# A minibinder against trehalose 6-phosphate phosphatase

The target was trehalose 6-phosphate phosphatase from Nonomuraea.

Target sequence: MATSRAPLRFAEAVSATVAESARSGFFFDFDGTIAPIMRDPGAVFPVPGAVERLQELARLVDRVAVVSARPAAFLSDRFSAAPHVRLFGLYGMQTVIDGRVRTDAEAEPWTPVMRRLAAEAASELPGEVLVEDKALLVALHYRAVPSLRGAVERWCSHKAAELGLREQYGRMVVELRPPVELDKGTVVLRESETLTRAWYFGDDLSDGRAFDALRGREARDPAFMGVRVAVANGETGDELARLADFTVDRPEDTPTLLDQVISAFPGRRAASHPG

Starting binder, a 70-residue minibinder: MTSQAYLDELRERGRERVSDQEFQDFVDVLRLFESGKVPAAVAQSAAADLQEKVAANPGLREELAALVRP

Every structure and binding outcome described here is a prediction, with no laboratory measurement behind it.

## The binder's loop and second helix

The first step, P39R, was predicted to improve binding. The starting design had no reliable placement on the target, so no contacts could be assigned to P39, in the loop between binder helices 2 and 3. In the mutant, R39 only grazed target A161, which hardly explains the gain. Replacing proline frees the backbone and may have let the loop settle differently. The mutant became the running best.

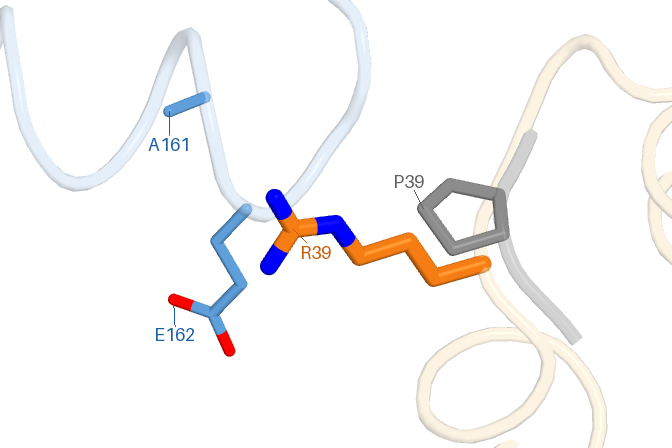
Binder mutation P39R near target A161 and E162, with the old side chain in gray, the new one in orange and target residues in blue. These views use one predicted model apiece and draw its polar contacts as dashes; a bond that most other predictions lack is treated as absent in the text.

With D25F, in helix 2, predicted binding was far weaker. Binder D25 had rested against target P112 and formed a salt bridge with target R115, whereas the mutant could not be placed with confidence. Phenylalanine offers a large nonpolar surface but no negative charge, so the loss of the ion pair was a likely cause, perhaps compounded by the bulk of the ring. D25 was retained.

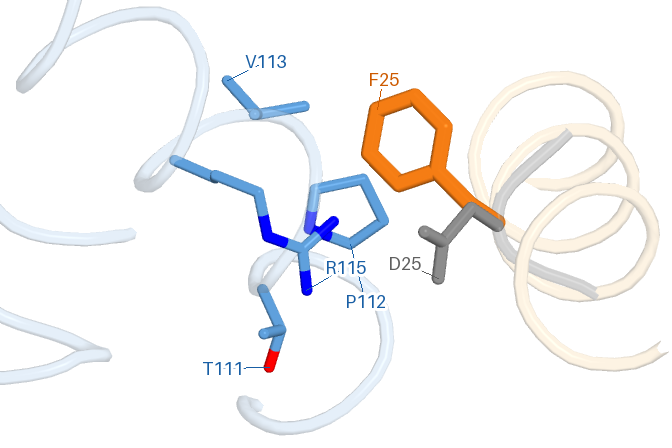
Binder mutation D25F, laid onto the earlier design's pose, with target T111, P112, V113 and R115.

D28S, about one turn further along the same helix, was expected to enhance affinity greatly. Binder D28 had lain against target P109, and S28 touched both P109 and P112. Proline rings are largely nonpolar and give a carboxylate nothing to pair with. A small, neutral serine probably cost less to shield from water and let the helix sit more snugly against the two rings. The running best now carried P39R and D28S.

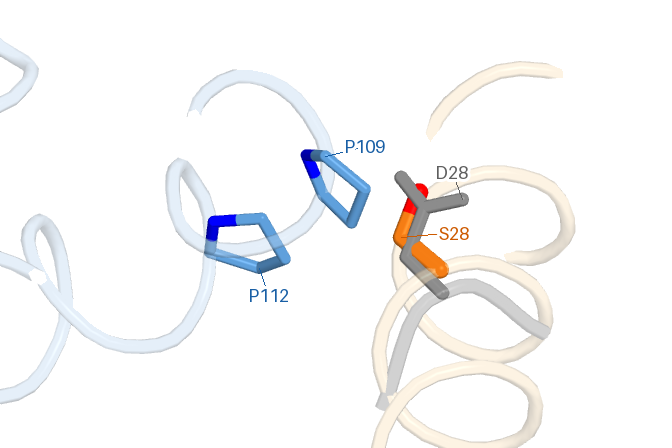
Binder mutation D28S beside target P109 and P112.

## The surface around target P112, R115 and R116

The next step combined Y6K in helix 1 with A46Y in helix 3, and the pair was predicted to be advantageous. Binder position 6 made no lasting contact with the target as either tyrosine or lysine. A46 had made none either, but Y46 lay against target P112 and R116 and formed a hydrogen bond to the backbone of P112.

Tyrosine suits such a site because its ring can cover a proline and the hydrocarbon stem of an arginine while its hydroxyl reaches a backbone carbonyl. These contacts made A46Y the more plausible source of the gain, but neither mutation was tested alone, and an indirect effect of Y6K could not be excluded. Both were carried into the running best.

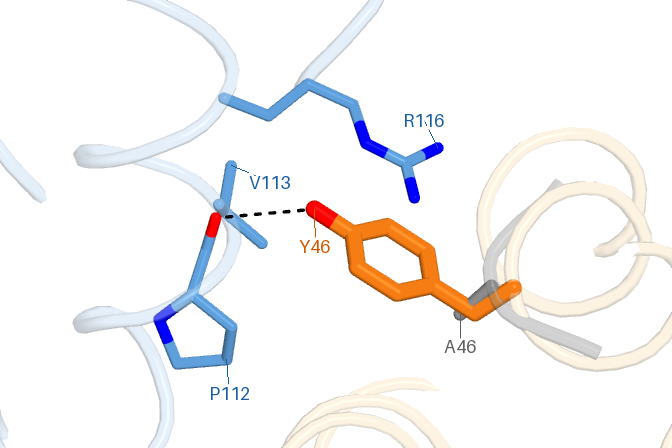
Binder mutation A46Y with target P112, V113 and R116.

D25R was predicted to impair binding severely. Binder R25 still lay against target P112, as the aspartate had, but the salt bridge to R115 was gone and a positive side chain now stood in place of that arginine's negative partner. Both replacements tried here, one aromatic and one basic, removed the carboxylate and added bulk. Their shared outcome suggested that the position called for a compact acid, and that touching P112 was not enough. The running best kept D25.

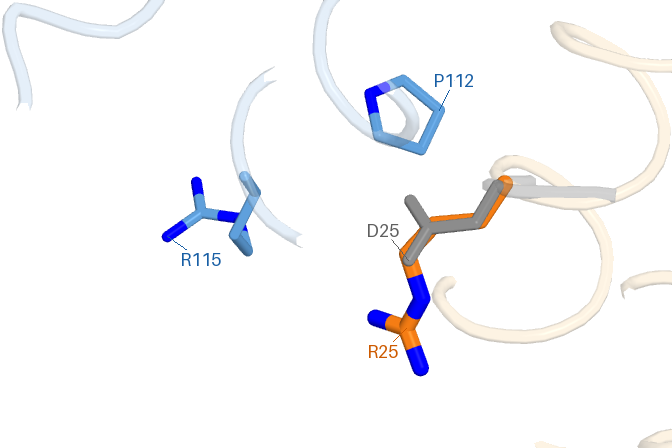
Binder mutation D25R next to target P112 and R115.

In helix 3, D49N was predicted to be harmless, though it brought no gain. Binder D49 had formed a salt bridge with target R116, which N49 only brushed. Asparagine keeps roughly the shape of aspartate without its charge, so this ion pair seemed to contribute little. Target R116 was also engaged by binder S45 and Y46, which may have cushioned the loss. The mutation was not adopted.

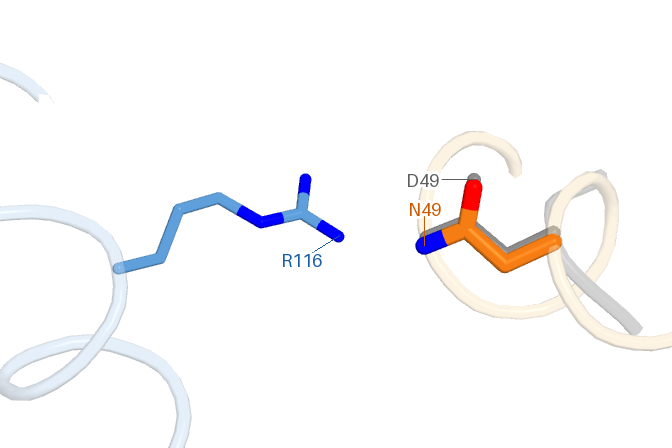
Binder mutation D49N and target R116.

## Around target W110 and along binder helix 3

Predicted binding was essentially unchanged by K37R, in the binder's loop. K37 had formed a salt bridge with target E106 and lain against W110, while R37 made only glancing contact with each. Arginine preserves the positive charge, but its broad, flat tip evidently did not reproduce the lysine's contacts. Since the outcome hardly moved, their exact geometry appeared to matter little. K37 stayed in the running best.

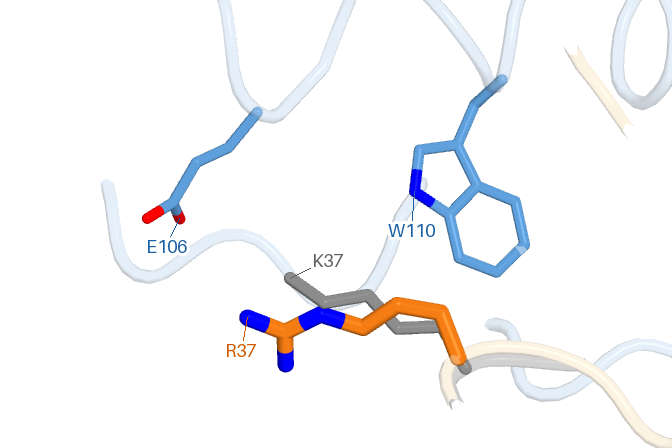
Binder mutation K37R with target E106 and W110.

L32R, in helix 2, was predicted to be highly damaging. Binder L32 had nestled against target P109 and W110, and with arginine there the model gave no dependable binding arrangement. Proline and tryptophan together present a hydrophobic surface well suited to leucine. A long, charged side chain would probably fit it poorly and be costly to withdraw from water. The mutation was discarded.

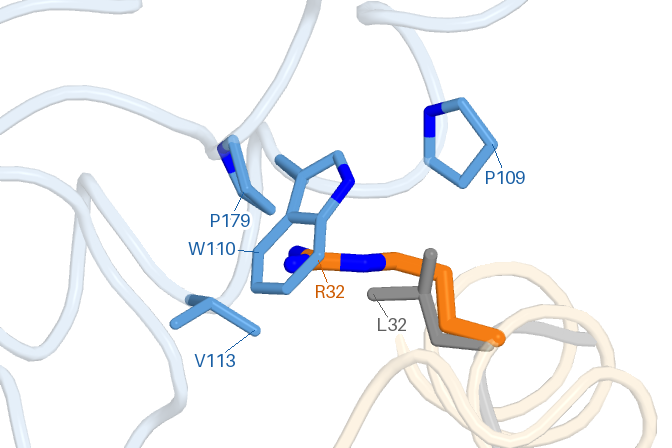
Binder mutation L32R, laid onto the earlier design's pose, with target P109, W110, V113 and P179.

The following step, D49T, was predicted to be tolerated, with no appreciable change either way. The salt bridge from binder D49 to target R116 gave way to a faint contact from T49. Threonine differs from aspartate in shape as well as charge, so the result suggested that neither property was critical at this point on helix 3. The running best was unchanged.

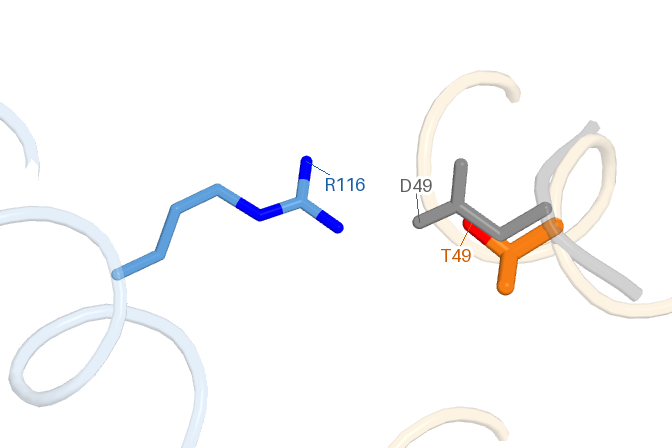
Binder mutation D49T beside target R116.

L32V was expected to reduce affinity sharply. Where binder L32 had covered target P109 and W110, the valine variant no longer had a well-defined position on the target. Valine is also hydrophobic, but it is one carbon shorter, branches next to the backbone and is less favorable in a helix. Read alongside L32R, this implied that the site needed leucine's reach and shape as well as its nonpolar character. L32 was kept.

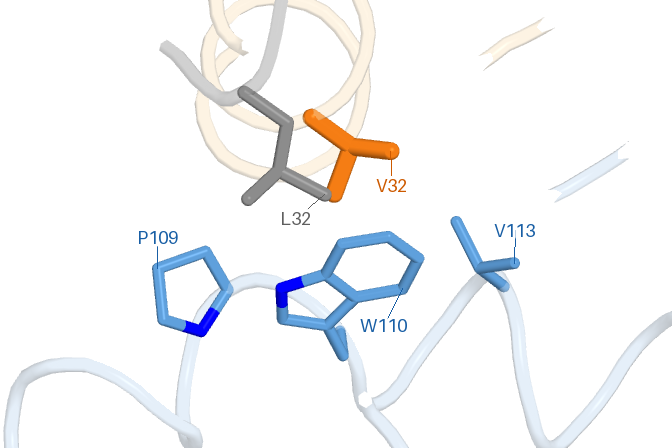
Binder mutation L32V with target P109, W110 and V113.

For S45E, in helix 3, predicted binding was neither stronger nor weaker to any real degree. Binder S45 had made a hydrogen bond to target R116. E45 formed a salt bridge with that arginine, but also brought its negative charge close to target E162. Attraction and repulsion may have roughly cancelled, a reminder that a new ion pair has to be judged together with its neighboring charges. The serine remained.

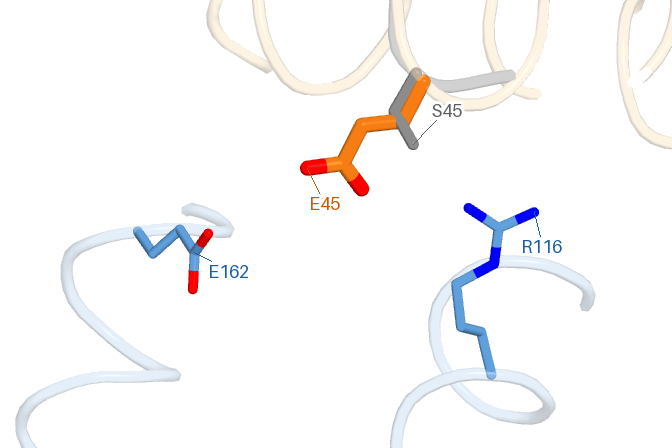
Binder mutation S45E near target R116 and E162.

Made together, L32G and Y46R were predicted to be very harmful. Binder L32 had contacted target P109 and W110, and Y46 had supplied the backbone hydrogen bond to P112 along with packing against P112 and R116. The double mutant could not be positioned reliably. Glycine removes the leucine side chain entirely and tends to loosen a helix, while arginine at 46 would put a positive charge beside target R116. Because single replacements of L32 had already been so costly, L32G could have accounted for the whole loss, and the effect of Y46R remained unknown. Neither was carried forward.

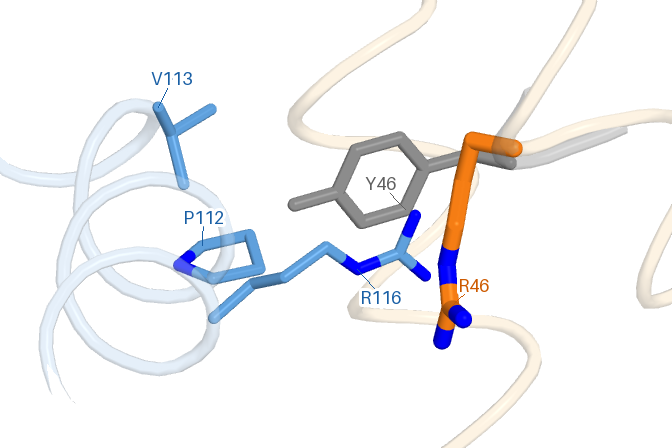
Binder mutation Y46R, laid onto the earlier design's pose, with target P112, V113 and R116.

Predicted binding was also much weaker when L32Q was paired with V42R. The earlier contacts, from binder L32 to target P109 and W110 and from binder V42 in helix 3 to target L163, were both hydrophobic, and the variant yielded no trustworthy complex. Glutamine is close to leucine in size but polar, and arginine is much longer than valine and charged. Either could have disturbed the packing, but with L32 changed as well, no separate cost could be assigned to V42R. The running best stood.

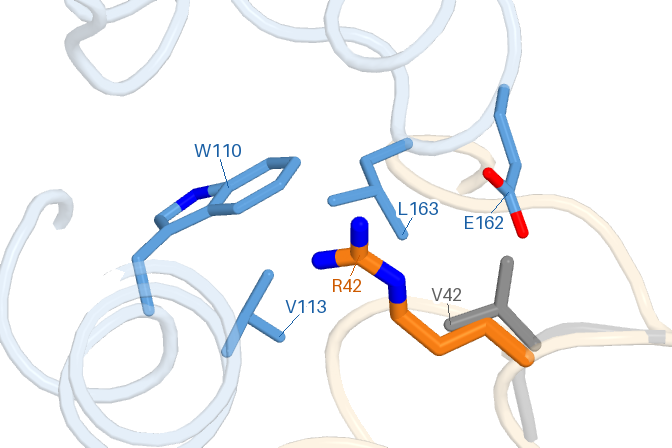
Binder mutation V42R, laid onto the earlier design's pose, with target W110, V113, E162 and L163.

D49L was expected to leave affinity about where it was. Binder L49 scarcely reached target R116, with which D49 had formed its salt bridge. An amide, an alcohol and a hydrocarbon had now each replaced this carboxylate without a clear effect, so the ion pair appeared dispensable. Its counterpart at D25 had looked similar as a contact, yet that position had tolerated neither replacement. D49 was left in place.

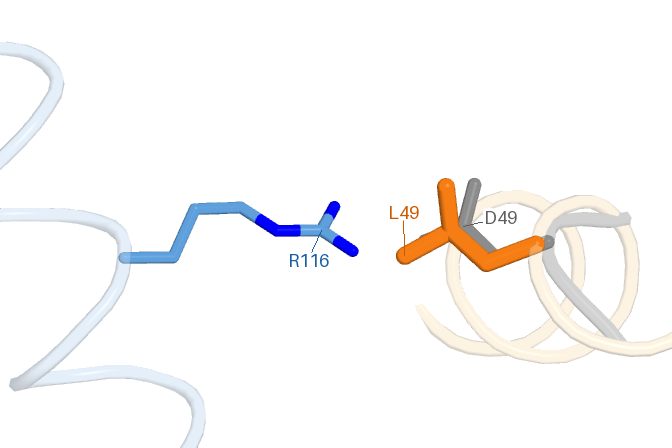
Binder mutation D49L and target R116.

## The assembled interface

The best design overall carried Y6K, D28S, P39R and A46Y. Its predicted binding was far stronger than that of the starting design, and its interface was modelled with confidence.

Final binder sequence: MTSQAKLDELRERGRERVSDQEFQDFVSVLRLFESGKVRAAVAQSYAADLQEKVAANPGLREELAALVRP

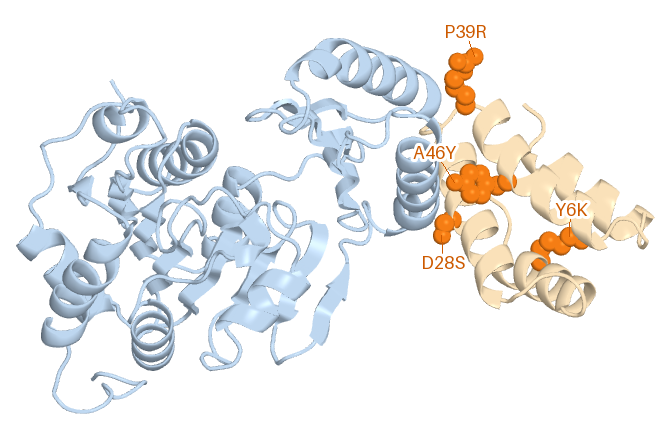
The whole final complex, with the target in pale blue, the binder in pale orange and the side chains that differ from the start as orange spheres.

The predictions favored a binder that covered the target's helical surface at P109, W110 and P112 and paired an acid with R115. On binder helix 2, that meant aspartate at 25, a small neutral serine at 28 and leucine at 32. On helix 3, tyrosine at 46 suited target P112 and R116, although its benefit was seen only together with Y6K. Arginine was preferred to proline at loop position 39, despite having no steady contact in the final complex.

Binder V38 and V42 added nonpolar contacts with target W110 and L163, but their individual importance was not established. The other charged and polar contacts allowed more freedom: position 37 accepted lysine or arginine, 45 accepted serine or glutamate, and 49 accepted every residue tried. The choices the predictions disfavored were an aromatic or basic residue in place of D25, an aspartate at 28 against the target's prolines, and a shorter, polar or charged side chain in place of L32.